Biochemist: The target is a bacterial YdhG-like domain-containing protein, and the binder is a nanobody.

Target: MDRSPRGAASKSRNDGGGASAKIRAYMASLPPESRAALQKLRADVKAAAPGAVESFSYGIPGFRLDGRLLVWCAAWKRHTSLYPITPALLRAHRVNVAGYETSKGTIRFPRTSPIPSALVRRLVKARVSEVKTAKKARS

Starting nanobody: EVQLVESGGGLVQPGRSLTLSCAASGFTFNIIPMGWYRQAPGKQRELVAAIPYGGISYADSVKGRFTISRDNAKNSIYLQMNSLRPEDTALYYCAAEGGDRGQREYWGQGTQVTVSS

Backbone model:
């Protein structure tokens, strides 16, 4: 059982201070429409989770809250993705997500439509609650 | 508990191929990011290839030579390494991060790949 408070910070060794540069390079590598959509998605995540810190892992940008994964967000050829979106979150927001591909723990926003800011912020706020509940149960 | 077990490392000559495997056990949740990292002696650990859900990422130094794949039913990932070079010599680690409520990063113990004449 890992009870060391310092352990959480040291467990991100492969992300040692270069996240901003890696995120900038990732964003710069995207086609303009993909970059704009992901910039919008990132802004909506920040708005819904103001205490979250941007991170870069597994080749994509993401956000952590109190050292714990909040979401990853990435641009692909035909869509922009936000995950994880847990089965519980999908059930609780079924009506709001009905028009989007939501398979296997992700929600995909098609390139052909604007990022739905209200939906993104709703999902991210719910994800914040999940992360905070898990933190309390663990401690 | 989550465990990651790598296999397939070894000593090979330049230009040859290896396939690394990583089996995950103890997973009770949805698809999560998985990937391969490597660390050469005296160097920082670096990403080699990853399958974040929705796509695949490679380090520039391995594009065109390495291929990552995933078998979600077995919670396993693979790394096909072709045209190996001495600079690919490293300890290769499988990594995964549990997506359930901001869970921890998990790392295997590593499998050594040595590319030498």
């Amino acid at each position: 059982m890992d009870r060391s408070p310092r352990g959480a910070a040291s467990k991100s060794r492969n992300d040692g201070g270069g996240a901003s540069a890696k995120i900038r390079a990732y964003m710069a590598s995207l086609p303009p429409e993909s970059r704009a959509a992901l910039q919008k998605l990132r802004a909506d995540v920040k708005a819904a989770a103001p205490g979250a810190v941007e991170s870069f892992s597994y080749g994509i940008p993401g956000f952590r809250l109190d050292g714990r994964l909040l979401v990853w967000c990435a641009a692909w050829k035909r869509h922009t993705s936000l995950y994880p979106i847990t089965p519980a979150l999908l059930r609780a927001h079924r009506v709001n997500v009905a028009g989007y591909e939501t398979s296997k723990g992700t929600i995909r926003f098609p390139r052909t439509s604007p990022i739905p800011s209200a939906l993104v912020r709703r999902l991210v706020k719910a994800r914040v609650s999940e992360v905070k509940t898990a933190k309390k149960a663990r401690s | 508990e989550v465990q990651l077990v790598e296999s397939g490392g070894g000593l090979v000559q330049p230009g040859r191929s290896l396939t690394l495997s990583c089996a995950a056990s103890g997973f009770t949740f949805n698809i999560i990011p998985m990937g391969w990292y490597r660390q050469a002696p005296g160097k920082q650990r670096e990403l080699v290839a990853a399958i974040p859900y929705g796509g695949i990422s490679y380090a520039d130094s391995v594009k065109g030579r390495f291929t990552i794949s995933r078998d979600n039913a077995k919670n396993s990932i693979y790394l096909q390494m072709n045209s190996l070079r001495p600079e690919d010599t490293a300890l290769y680690y499988c990594a995964a991060e549990g997506g359930d409520r901001g869970q921890r990063e998990y790392w295997g113990q590593g499998t050594q790949v040595t590319v030498s004449s």

Where do they meet?

Structural biologist: Target Tyr58, in a loop, lies against nanobody Pro33, Tyr37, Leu47, Ala50, Ala95 and Glu97, while CDR2 reaches target Trp76 and Tyr83. Numbering is sequential along each chain, not an antibody scheme. Every structure and binding verdict here is a prediction from a modeled interface, not a measurement.

Biochemist: Each change goes into the parent sequence, the best nanobody so far. What does Ala95 to Tyr do in CDR3?

Structural biologist: It is predicted to be very harmful. Alanine sits against target Tyr58, and the mutant has no reliable binding pose. There is probably no room for a second ring.

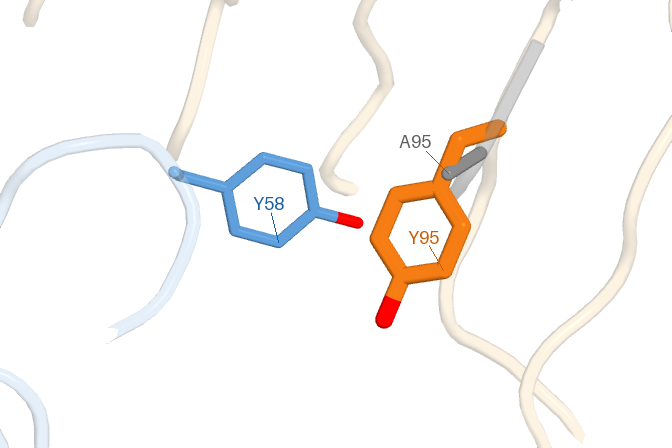
Ala95 to Tyr beside target Tyr58, with the old side chain gray, the new one orange and the target blue. Throughout, dashed lines are the polar contacts of just the one model drawn; only those that persist from model to model count as bonds in the text.

Biochemist: And Glu105 to Met, also in CDR3?

Structural biologist: Predicted binding is far weaker. Glutamate only grazes target Arg64, yet the mutant cannot be placed with confidence. So slight a contact does not explain the loss.

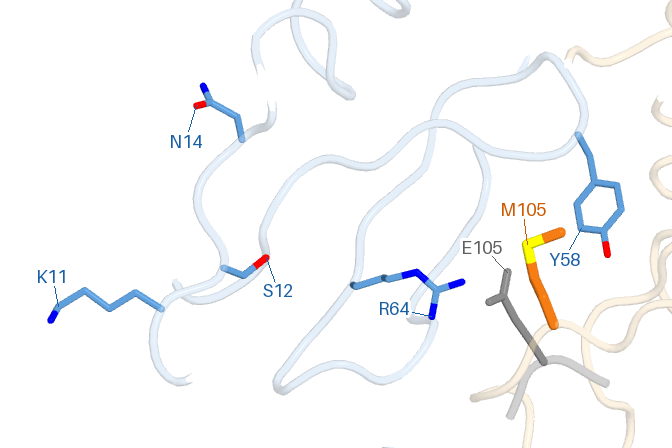
Glu105 to Met, with target Ser12, Tyr58 and Arg64.

Biochemist: What about Gly55 to Ile in CDR2?

Structural biologist: That is predicted to destabilize the complex greatly. Glycine just brushes target Trp76, and with isoleucine no dependable pose emerges. A branched, nonpolar side chain may suit this spot poorly.

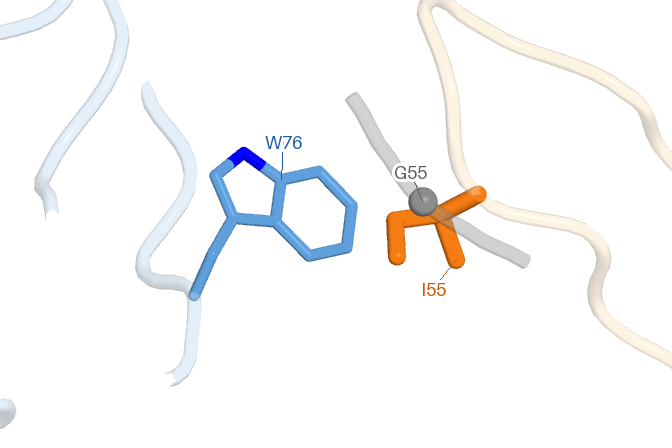
Gly55 to Ile, with target Trp76.

Biochemist: How does Ala96 to Leu fare in CDR3?

Structural biologist: It is computed to be highly unfavorable, so the starting nanobody remains the parent sequence. Alanine makes marginal contact with target Tyr58. Leucine leaves the pose uncertain, perhaps through crowding.

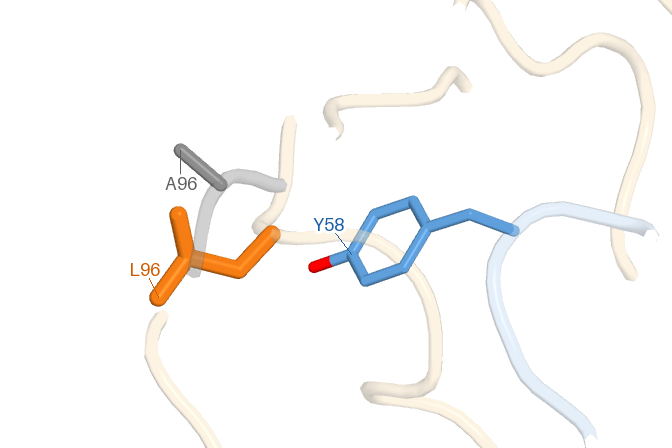
Ala96 to Leu, with the mutant overlaid on the parent's pose beside target Tyr58.

Biochemist: What happens with Gly55 to Asp?

Structural biologist: This is predicted to boost binding, and the mutant becomes the parent sequence. Where glycine offered almost nothing, aspartate hydrogen-bonds to target Trp76, His79, Ser81 and Tyr83, rests against Trp76 and forms a salt bridge with Arg108. The pose shifts, and nanobody Tyr53 gains contact with target Trp72, Pro84 and Gly105. Hydrogen-bond donors beside a positive charge should suit a carboxylate, which may also explain the isoleucine result.

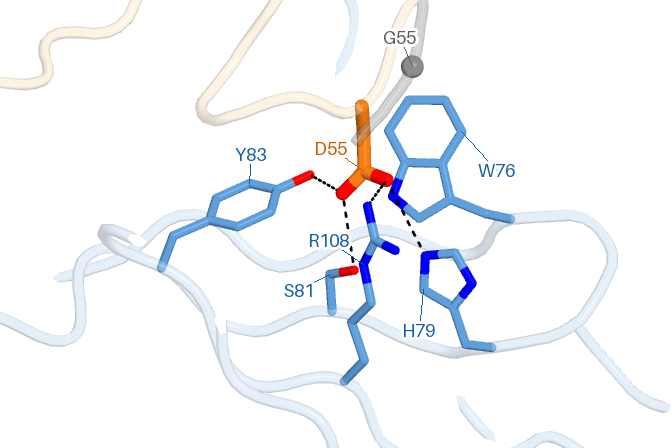
Gly55 to Asp, with target Trp76, His79, Ser81, Tyr83 and Arg108.

Biochemist: And Ile31 to Tyr, in CDR1?

Structural biologist: It is predicted to be harmless, but brings no gain and is not kept. The pose moves, yet either side chain leans on target Lys104.

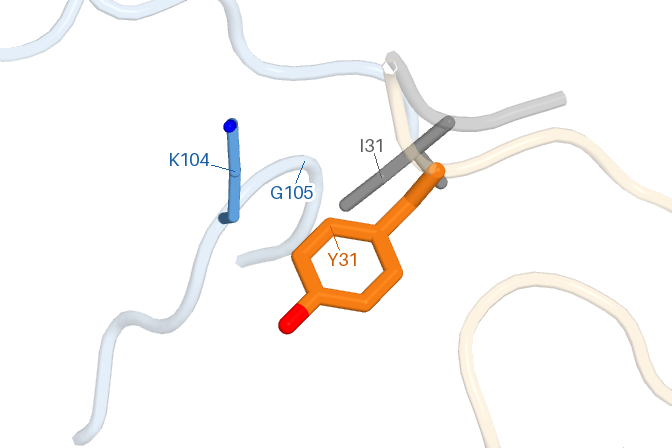
Ile31 to Tyr, with target Lys104 and Gly105.

Biochemist: What does Gly54 to Glu do in CDR2?

Structural biologist: Predicted binding is about the same, so glycine stays. Its faint contact with target Arg108 gives way to a hydrogen bond with target Ser103. In the shifted pose, nanobody Arg104 also escapes the like charge of target Arg138, without evident benefit.

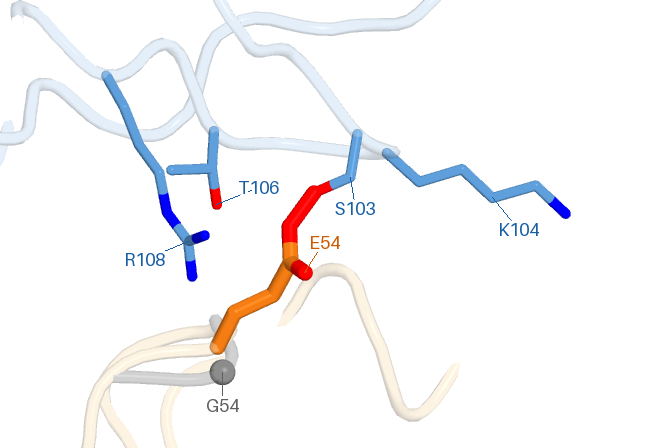
Gly54 to Glu, with target Ser103, Lys104, Thr106 and Arg108.

Biochemist: How about Pro52 to Ile, in the same loop?

Structural biologist: Predicted binding is far stronger, and this mutant is the new parent sequence. Proline touches target Ile60 and Tyr83; isoleucine keeps both and adds Tyr58 and Trp76, probably filling this hydrophobic patch more completely. As the pose adjusts, nanobody Ile31 leaves target Lys104, and nanobody Arg104 moves away from target Arg138.

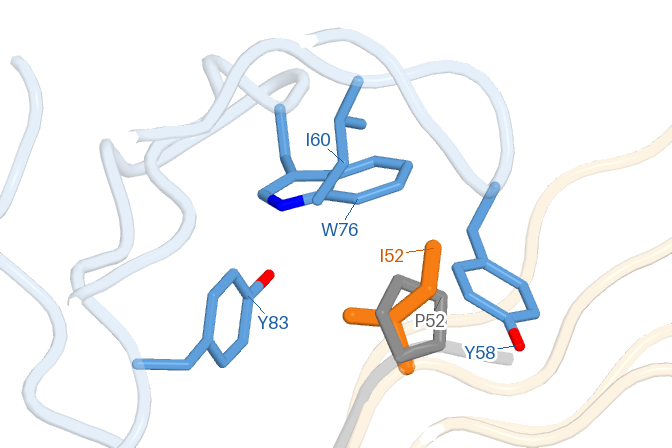
Pro52 to Ile, with target Tyr58, Ile60, Trp76 and Tyr83.

Biochemist: And Pro33 to Ala in CDR1?

Structural biologist: That is computed to be neutral, and proline remains. Both residues lie against target Tyr58 and Trp72, so the proline ring seems dispensable. Nearby gains and losses may cancel: nanobody Ile52 trades target Trp76 for Trp72, for example, while Asp55 loses its bond to target Ser81.

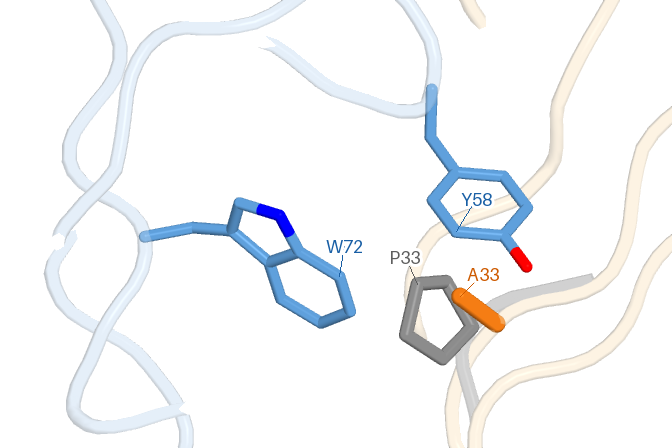
Pro33 to Ala, with target Tyr58 and Trp72.

Biochemist: What comes of Ser57 to Asn in the nanobody's CDR2?

Structural biologist: It is predicted to stabilize the complex and joins the parent sequence. Asparagine keeps serine's contact with target Trp76 and adds a hydrogen bond to the backbone of target Tyr58, plausibly because its amide reaches farther. Nanobody Gly54 also gains a backbone hydrogen bond to target Thr106, and Asp55 settles against target Tyr83.

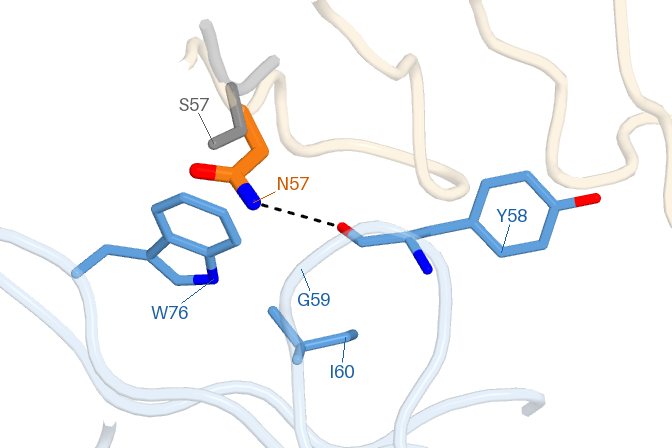
Ser57 to Asn, with target Tyr58, Gly59, Ile60 and Trp76.

Biochemist: And Asn30 to Asp in CDR1?

Structural biologist: Predicted binding is essentially unchanged, so the parent sequence stands. Neither residue makes lasting contact with the target.

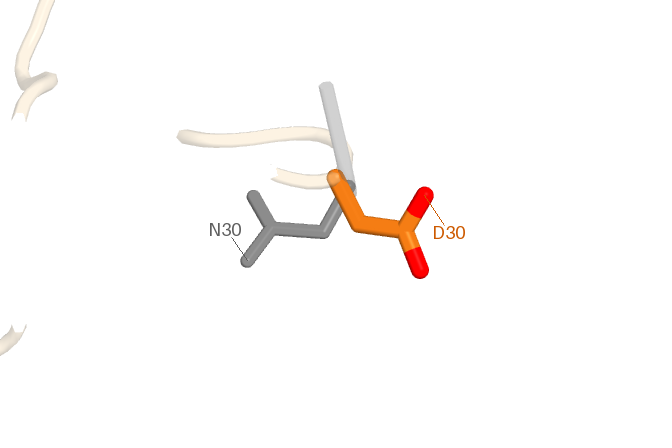
Asn30 to Asp, with no target residue near enough to draw.

Biochemist: What about Glu105 to Arg?

Structural biologist: The charge reversal is predicted to be harmless, though it is not adopted. Glutamate now rests on target Ser12, whereas arginine meets target Asn14 and Ser57, hydrogen-bonding to the latter. Nanobody Glu97 gains a hydrogen bond to target Tyr58 as Ala96 loses one. Negative charge seems unnecessary here. Polarity might matter, given methionine, but that mutant has a different parent.

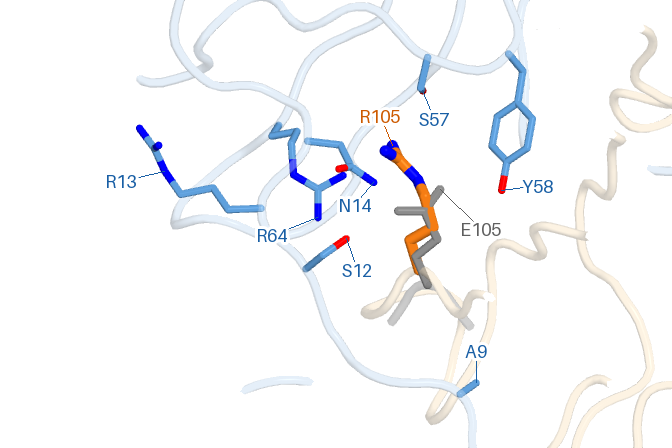
Glu105 to Arg, with target Ser12, Asn14, Ser57 and Tyr58.

Biochemist: How does Asp55 to Ser fare?

Structural biologist: It is predicted to diminish binding sharply. Serine still touches target Trp76 and hydrogen-bonds to Tyr83, but loses the Arg108 salt bridge and the hydrogen bonds to Trp76, His79 and Ser81. Nanobody Gly54 also lets go of target Thr106. One neutral hydroxyl apparently cannot replace the carboxylate.

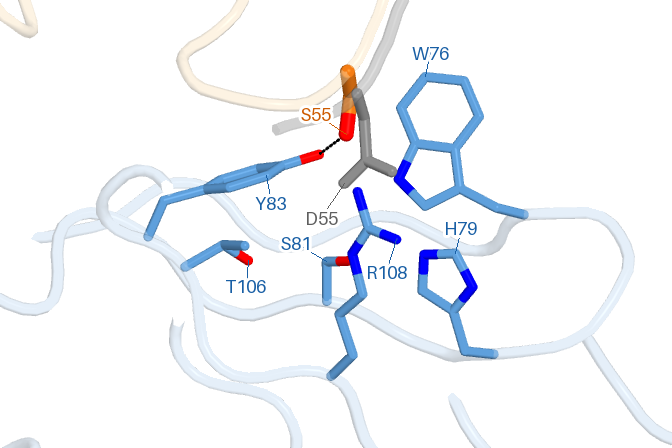
Asp55 to Ser, with target Trp76, His79, Ser81, Tyr83 and Arg108.

Biochemist: And Asp55 to Glu?

Structural biologist: This is computed to be unfavorable, though less so than serine, and aspartate stays. Glutamate retains the salt bridge to target Arg108, the contact with Trp76 and the hydrogen bond to His79, but drops the other hydrogen bonds. Nanobody Gly54 loses its backbone bonds to target Thr106 and Arg108. The extra methylene probably pushes the carboxylate out of position.

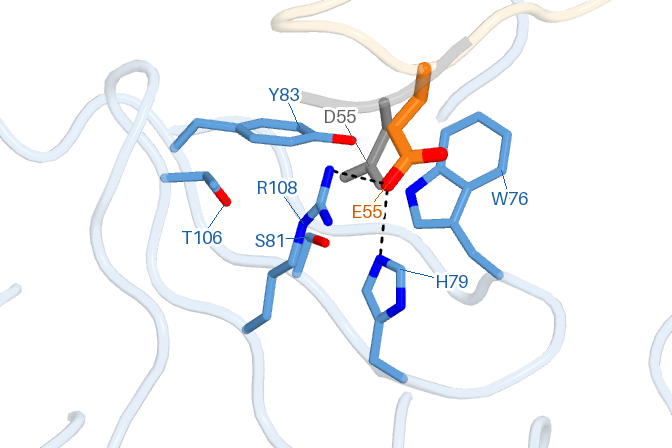
Asp55 to Glu, with target Trp76, His79, Thr106 and Arg108.

Biochemist: What does Arg101 to Lys do in CDR3?

Structural biologist: Predicted binding hardly moves, and arginine is retained. It only skims target Arg127, Glu130 and Ala134, and lysine is just as loosely associated with target Arg68.

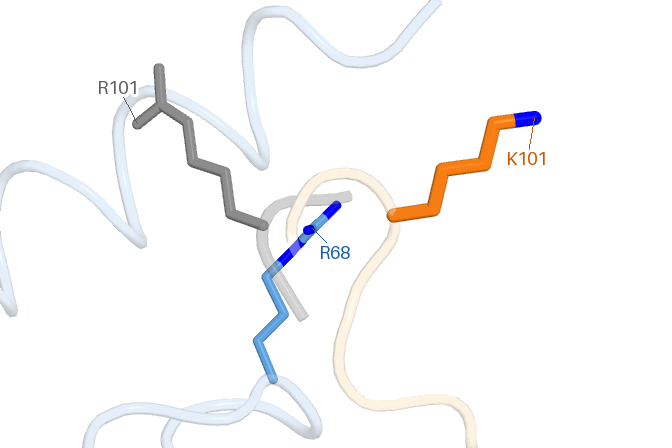
Arg101 to Lys, with the parent overlaid on the mutant's pose beside target Arg68.

Biochemist: And Ala50 to Ile in CDR2?

Structural biologist: That is predicted to be very harmful, so alanine stays. Alanine lies against target Tyr58, while isoleucine meets target Trp76 in a shifted pose. Nanobody Leu47 and Ile52 both lose Tyr58, Ile52 also loses target Ile60, and nanobody Arg104 nears the like charge of target Arg13. The added bulk probably pries the nanobody away from Tyr58.

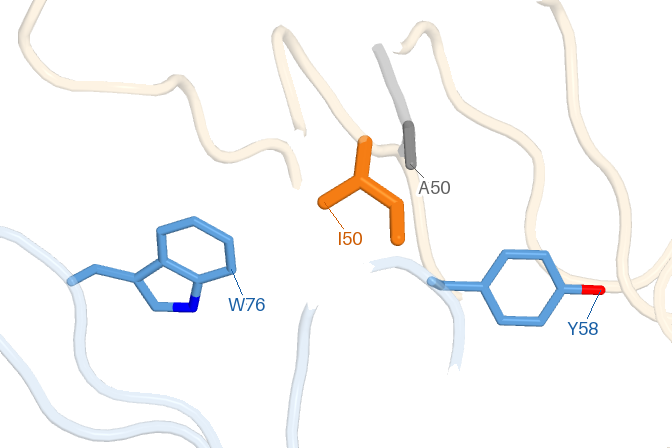
Ala50 to Ile, with target Tyr58 and Trp76.

Biochemist: Which design ranks highest overall?

Structural biologist: The one combining Pro52 to Ile, Gly55 to Asp and Ser57 to Asn. Its predicted binding is far stronger than the starting nanobody's, and its interface is modeled with confidence.

Its sequence: EVQLVESGGGLVQPGRSLTLSCAASGFTFNIIPMGWYRQAPGKQRELVAAIIYGDINYADSVKGRFTISRDNAKNSIYLQMNSLRPEDTALYYCAAEGGDRGQREYWGQGTQVTVSS

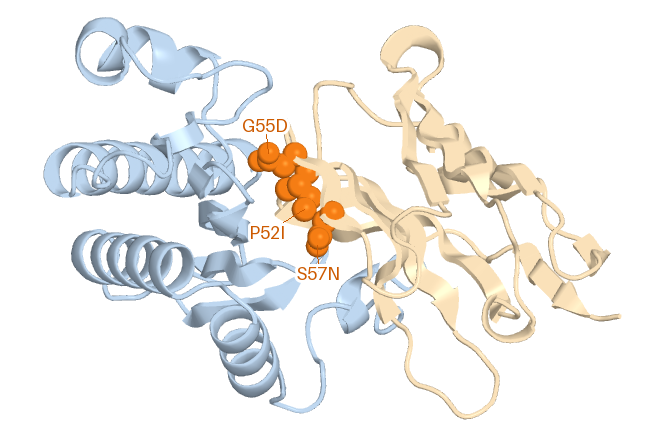
The whole final complex, with the target pale blue, the nanobody pale orange and the side chains that differ from the start as orange spheres.

Biochemist: So what does this target want from a binder?

Structural biologist: The predictions favor a close fit around target Tyr58, built from nanobody Tyr37, Leu47, small residues at 33, 50, 95 and 96, and Glu97, which also pairs with target Arg64. In CDR2, they favor hydrophobic isoleucine at 52 against target Tyr58, Ile60 and Tyr83, and asparagine at 57 to reach the target's backbone. At 55 they favor aspartate, whose charge and length both appear to suit target Trp76, His79, Ser81, Tyr83 and Arg108.

Nanobody positions 30, 31, 33, 54 and 101 tolerate the changes tried, without predicted gain. The predictions argue against bulk at 50, 95 or 96, methionine at 105, and isoleucine, serine or glutamate at 55.